Engineer: The target is a DUF2442 domain-containing protein from Dyadobacter: MKISKVWFDETNIYLVLDSGHTIGNPLGWFKRLENASEAQRLRFEIGPLGDSIHWEELDEDLSLESFFDFKRELNYAKI

The starting nanobody, numbered sequentially along its chain, is: QVQLVESGGGLVQAGGSLRLSCAASGRKIILFTMGWYRQAPGKQRELVAAITSDGSTKYGDFVKGRFTISRGNAKNTVYLQMNSLSVEDTAVYYCAADPKVYVDRPFPLEEEYQYWGQGTQVTVSS

Folding the sequences together gives this model.
Amino acid sequence: MKISKVWFDETNIYLVLDSGHTIGNPLGWFKRLENASEAQRLRFEIGPLGDSIHWEELDEDLSLESFFDFKRELNYAKI
Amino acid sequence: QVQLVESGGGLVQAGGSLRLSCAASGRKIILFTMGWYRQAPGKQRELVAAITSDGSTKYGDFVKGRFTISRGNAKNTVYLQMNSLSVEDTAVYYCAADPKVYVDRPFPLEEEYQYWGQGTQVTVSS
Repeated sequence: MKISKVWFDETNIYLVLDSGHTIGNPLGWFKRLENASEAQRLRFEIGPLGDSIHWEELDEDLSLESFFDFKRELNYAKI
Repeated sequence: QVQLVESGGGLVQAGGSLRLSCAASGRKIILFTMGWYRQAPGKQRELVAAITSDGSTKYGDFVKGRFTISRGNAKNTVYLQMNSLSVEDTAVYYCAADPKVYVDRPFPLEEEYQYWGQGTQVTVSS
């Protein structure tokens, strides 16, 4: 599965996949993106396999695997 | 949420010029791809011009150097300068905006633009 489109609103990052699915996560889950300007968020490069994003200016990486890990925070928060 | 309002349309003699404006509100359009589309009666809507956030432009084939898209980021406005108009340029002109970045191409397809204005009529008389 590969990333075909990336966009942002005030609260979320959205990835559109080559399957046609759109998946969104809150910017608050990605502190370096949340603290970045709108212009910095748009300055990224897609990895050669199409399943990762790198923001050189922010020293941030995002993979589709990590983007789908919705339950990690809930498990850790229950302790 | 973005609202787009076109202005500057009207009646013009063939050979004349018009400048269309599209004022945006709600969000700053400096980071959007902006486009102008037109639709003449009985025809499909077609691309006139588009400009990316980094300033790359493209134009419909019929433009042939006569029109120029630009943006005034301080006024949150995109412009279409139209010169050497002919009766074939008579149409409703629509402004469009899209916030998405496309991995494999720089410009949205027409159906991918997220926001649209209501249009402004341009009528070219002979």

Analyst: Every structure and effect discussed here is a computed prediction, not a measurement.

Engineer: What does Pro99Trp do in the binder's CDR3?

Analyst: It is predicted to destabilize the complex. Pro99 only grazes target Val6 and Trp7, and the tryptophan candidate has no reliable placement. Proline may help shape the loop. The starting design remains the parent.

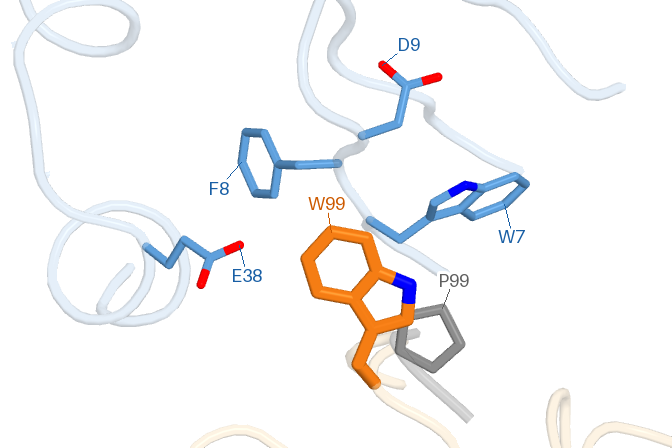
Pro99Trp, with the old side chain gray, the new one orange, and target Trp7, Phe8, Asp9 and Glu38 blue. These views use one predicted model apiece and draw its polar contacts as dashes; the text follows the consensus of the predictions, so the two can differ.

Engineer: And Arg27Tyr, in CDR1?

Analyst: This candidate is predicted to bind more weakly. Arg27 hydrogen-bonds to the backbone of target Phe8 and forms a salt bridge with target Glu38. Tyrosine cannot supply that charge, which may matter, though its own contacts are uncertain.

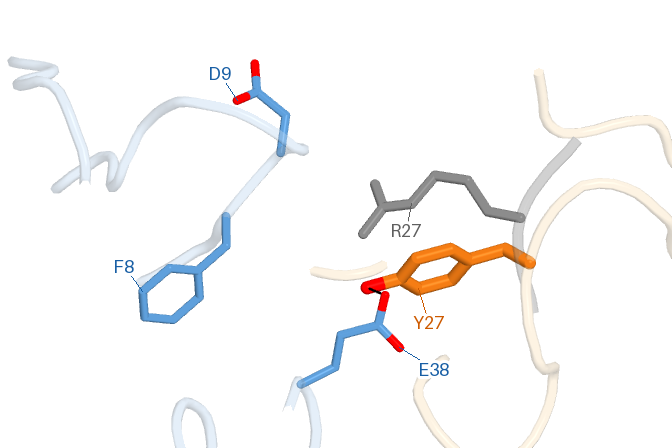
Arg27Tyr with target Phe8, Asp9 and Glu38.

Engineer: What about Lys100Tyr in CDR3?

Analyst: It is predicted to stabilize the complex, and this candidate becomes the parent. Lysine lies against target Lys5 and Trp7; tyrosine keeps both and reaches Val16. The ring probably covers this surface better while removing a positive charge beside Lys5. Elsewhere, binder Lys28 replaces Arg27 in the salt bridge with target Glu38, and binder Leu31 leaves target Ala39 and Leu42.

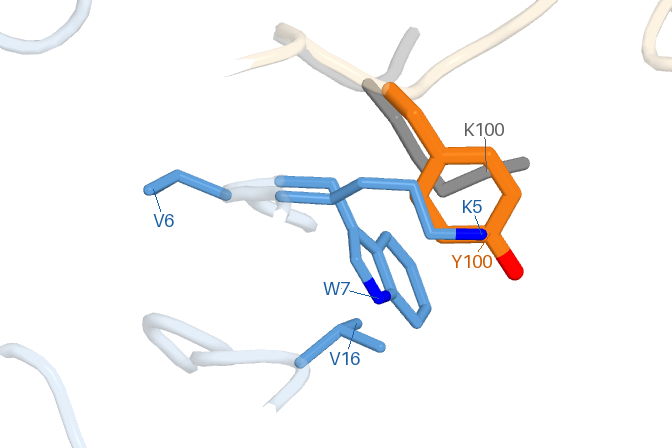
Lys100Tyr with target Lys5, Val6, Trp7 and Val16.

Engineer: How does neighboring Val101Tyr fare?

Analyst: The candidate is predicted to bind more weakly than the new parent. Val101 shares a backbone hydrogen bond with target Val6 and touches Phe44. No dependable arrangement emerges with tyrosine, whose ring may be too large to let the backbones pair.

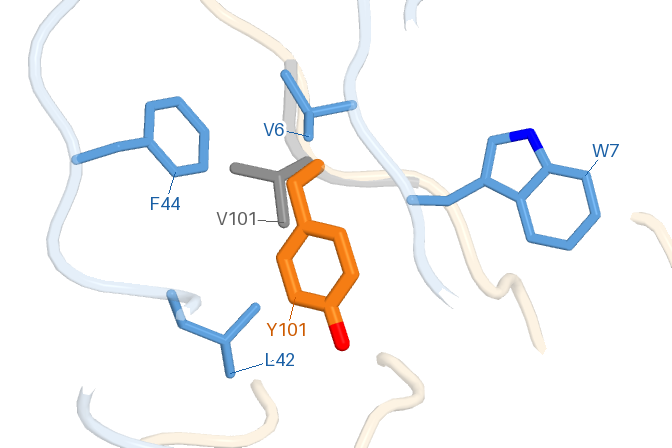
Val101Tyr with target Val6, Trp7, Leu42 and Phe44.

Engineer: What happens with Arg105Glu, farther along CDR3?

Analyst: The charge reversal is predicted to destabilize the complex greatly. Arg105 has no consistent target contact in the parent, and the candidate's placement is uncertain, so the contacts don't explain this result.

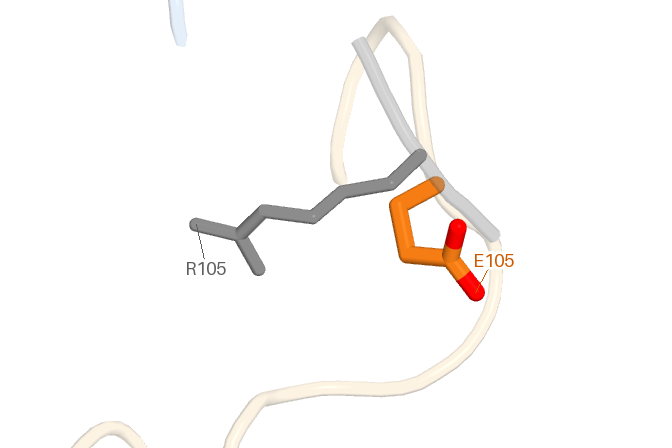
Arg105Glu, with no target residue close enough to be drawn.

Engineer: And Tyr102Val in the same loop?

Analyst: That candidate is predicted to bind much more weakly. Tyr102 rests against target Lys5. Valine's contacts are unresolved, but it may be too short to replace a ring lying along the lysine's hydrocarbon stem.

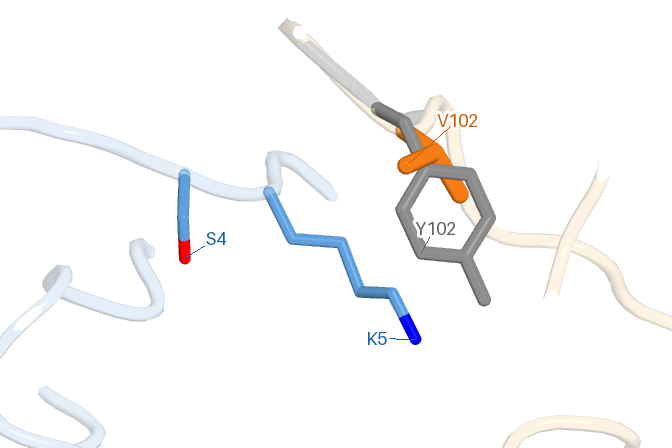
Tyr102Val with target Ser4 and Lys5.

Engineer: What does Tyr100Glu do?

Analyst: It is predicted to destabilize the complex severely. Tyr100 covers target Lys5, Trp7 and Val16, whereas the glutamate candidate finds no convincing fit. Any attraction to Lys5 apparently fails to make up for losing the ring over a largely nonpolar patch.

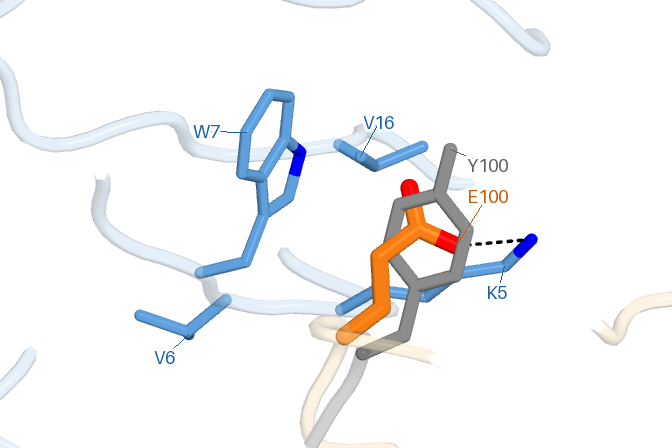
Tyr100Glu with target Lys5, Val6, Trp7 and Val16.

Engineer: Back in CDR1, what about Lys28His?

Analyst: With histidine, the nanobody is predicted to bind far more weakly. Lys28 makes the parent's salt bridge to target Glu38. Histidine is shorter and mostly neutral, so it probably cannot sustain that pairing, although its position is unclear.

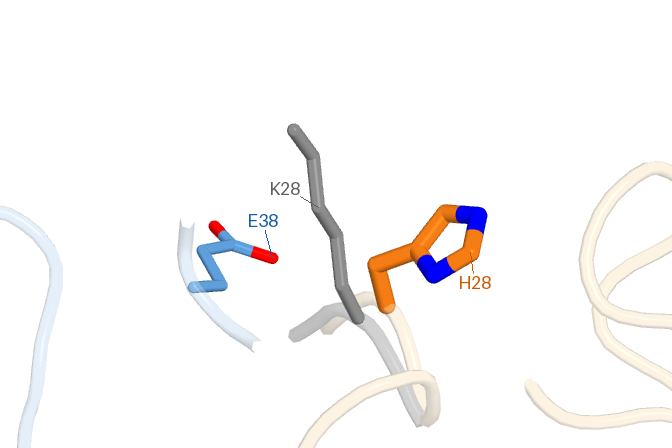
Lys28His with target Glu38.

Engineer: How does Tyr100Arg fare in CDR3?

Analyst: It is predicted to destabilize the complex strongly, with no trustworthy arrangement replacing tyrosine's contacts to target Lys5, Trp7 and Val16. Lysine, glutamate and arginine all trail tyrosine here, suggesting a preference for a neutral ring over either charge.

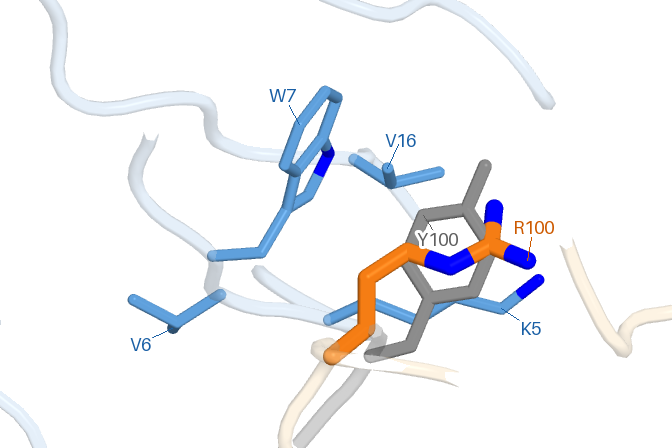
Tyr100Arg with target Lys5, Val6, Trp7 and Val16.

Engineer: And Lys28Ser in CDR1?

Analyst: This candidate is predicted to bind much more weakly. Its geometry is uncertain, but serine has neither lysine's reach nor its charge for pairing with target Glu38. As with histidine, losing that salt bridge plausibly hurts this parent.

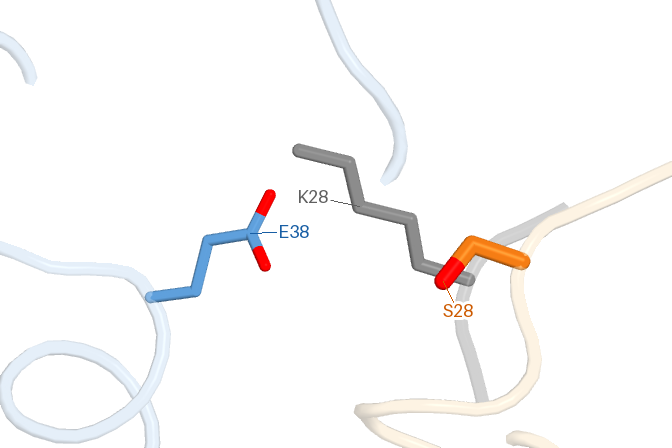
Lys28Ser with target Glu38.

Engineer: What about nearby Ile30His?

Analyst: The substitution is predicted to destabilize the complex. Ile30 sits against Glu38 in a target helix. Histidine cannot be placed reliably; its flat, polar ring may fit less well than a branched hydrocarbon.

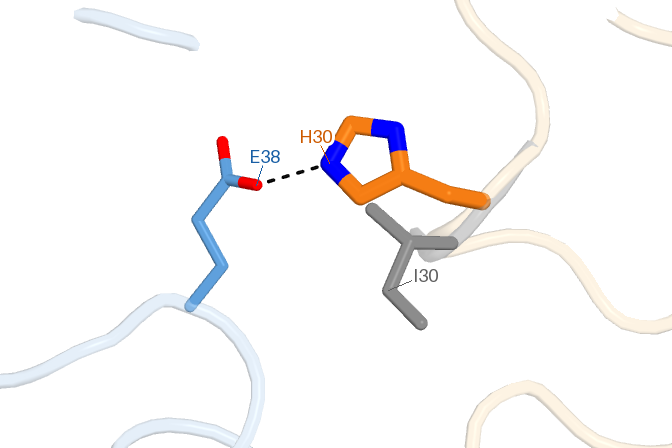
Ile30His with target Glu38.

Engineer: What does Arg27Ser do in that loop?

Analyst: Predicted binding is essentially unchanged, and the parent keeps arginine. Arg27 hydrogen-bonds to the backbone of target Phe8, while serine makes no lasting contact, so that bond seems dispensable. The earlier tyrosine substitution removed an arginine that also paired with target Glu38, which may explain the difference, as may tyrosine's bulk.

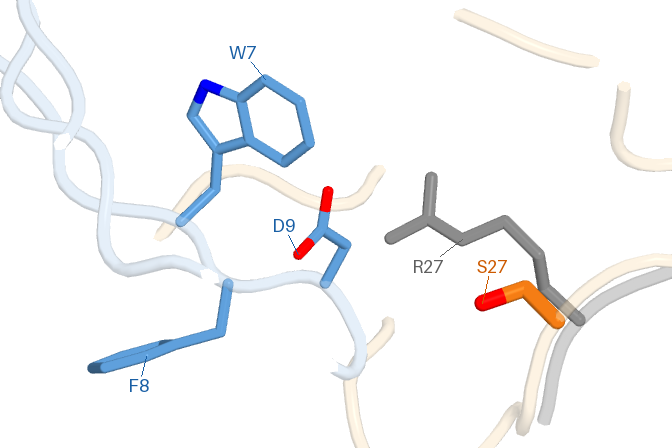
Arg27Ser with target Trp7, Phe8 and Asp9.

Engineer: And Pro99Met in CDR3?

Analyst: The candidate is predicted to bind more weakly. Proline just brushes target Val6 and Trp7, and methionine's contacts are undetermined. With both a flexible chain and a large ring faring worse, loop shape seems a likelier explanation than direct contact.

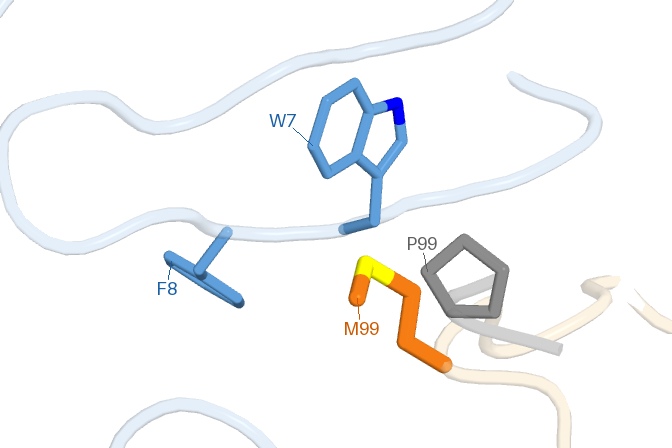
Pro99Met with target Trp7 and Phe8.

Engineer: What happens with Val103Arg, also in CDR3?

Analyst: It is predicted to destabilize the complex greatly. Val103 nestles against target Ile3, Ser4 and Ile46, and its backbone hydrogen-bonds to that of Ser4. Arginine yields no clear binding arrangement, probably because a long, charged chain suits those isoleucines poorly.

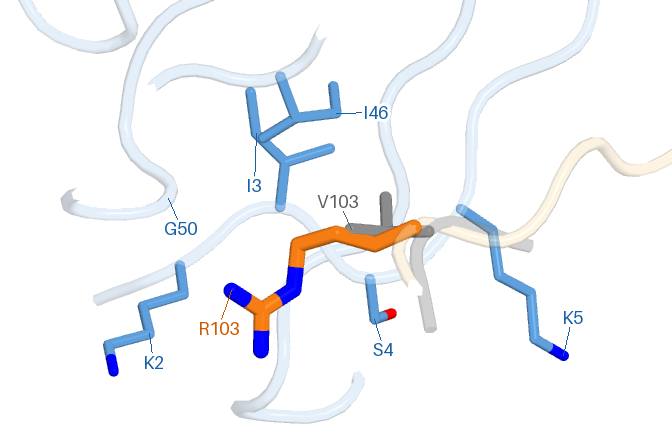
Val103Arg with target Lys2, Ile3, Ser4, Lys5 and Ile46.

Engineer: And Val103Gln?

Analyst: This one is predicted to bind far more weakly too. Its contacts are uncertain, but glutamine is neutral, so charge alone cannot explain both results. The patch around target Ile3 and Ile46 seems to favor valine's compact, nonpolar shape.

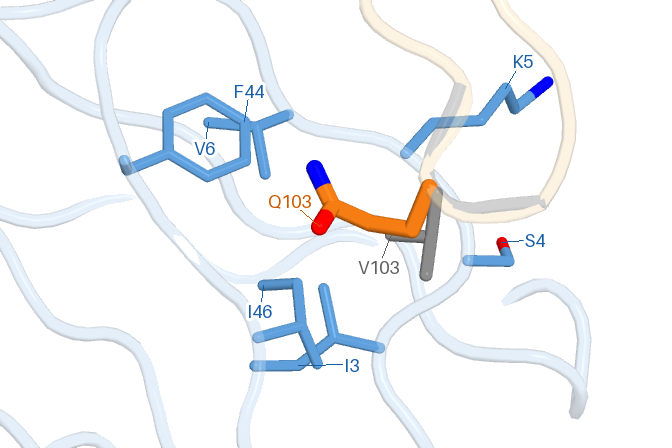
Val103Gln laid onto the parent's pose, with target Ile3, Ser4, Phe44 and Ile46.

Engineer: What about Val103His?

Analyst: Histidine is also predicted to destabilize the complex severely, again without a credible placement. All three replacements are larger and more polar than valine, and may disturb both its packing and the backbone bond to target Ser4.

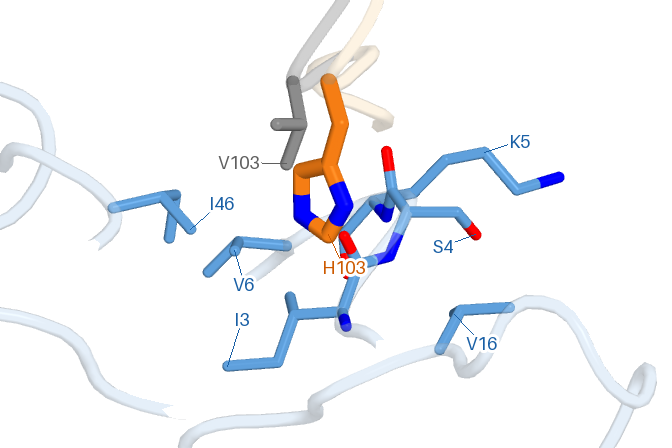
Val103His laid onto the parent's pose, with target Ile3, Ser4, Val16 and Ile46.

Engineer: How does Phe32Val fare in CDR1?

Analyst: The candidate is predicted to bind much more tightly and becomes the parent. Phe32 has no persistent target contact, whereas valine meets target Leu42. Binder Arg27 trades its bond to target Phe8 for a salt bridge with Asp9. Binder Lys28 leaves target Glu38 to lie against Glu10, their backbones hydrogen-bonded, and binder Leu31 also loses contact with Glu38. The smaller side chain may let CDR1 settle differently against the target.

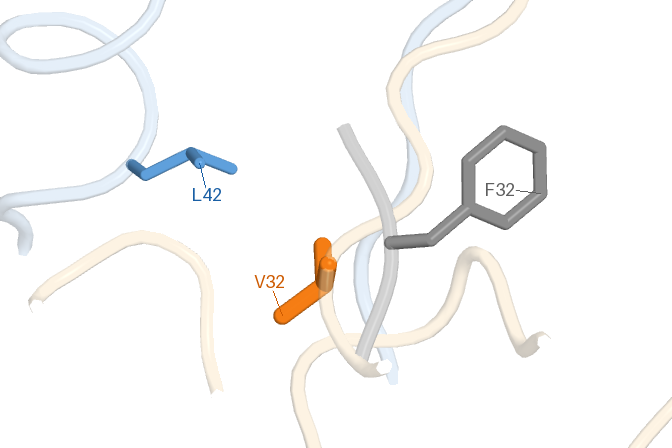
Phe32Val with target Leu42.

Engineer: Which design is best overall?

Analyst: The one carrying Lys100Tyr and Phe32Val, which has a confidently modeled interface and is predicted to bind much more tightly than the start: QVQLVESGGGLVQAGGSLRLSCAASGRKIILVTMGWYRQAPGKQRELVAAITSDGSTKYGDFVKGRFTISRGNAKNTVYLQMNSLSVEDTAVYYCAADPYVYVDRPFPLEEEYQYWGQGTQVTVSS

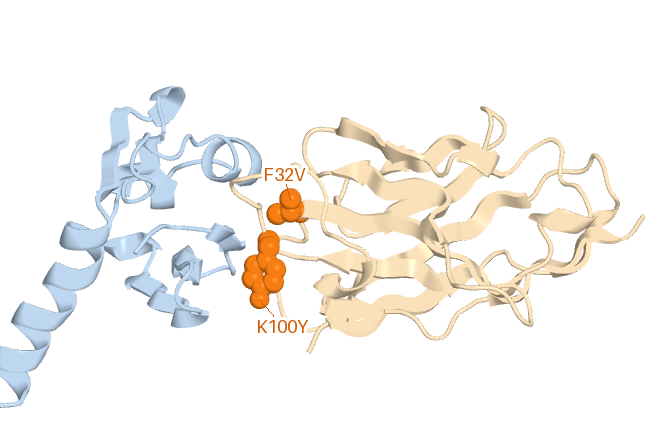
The final complex, with the target pale blue, the binder pale orange, and the Lys100Tyr and Phe32Val side chains as orange spheres.

Engineer: What does this target want from a binder?

Analyst: The predictions favor backbone pairing along target Ser4, Val6, Phe8 and Glu10, supplied by binder Val103, Val101, Ile30 and Lys28, respectively.

In CDR3, they favor compact, nonpolar side chains at 101 and 103, against target Phe44, Ile3 and Ile46. Tyrosines suit 100 and 102, both touching target Lys5, with Tyr100 also meeting Trp7.

In CDR1, they favor branched hydrocarbons at 30 and 32, both against target Leu42. Lysine is preferred at 28, though that evidence comes from before its contacts shift, and serine is tolerated at 27 in that same earlier parent.

They argue against a bulky ring at 101, large polar residues at 103, charge at 100 and shortening Tyr102. They also favor keeping Pro99 and avoiding charge reversal at Arg105, even though neither makes much contact with the target.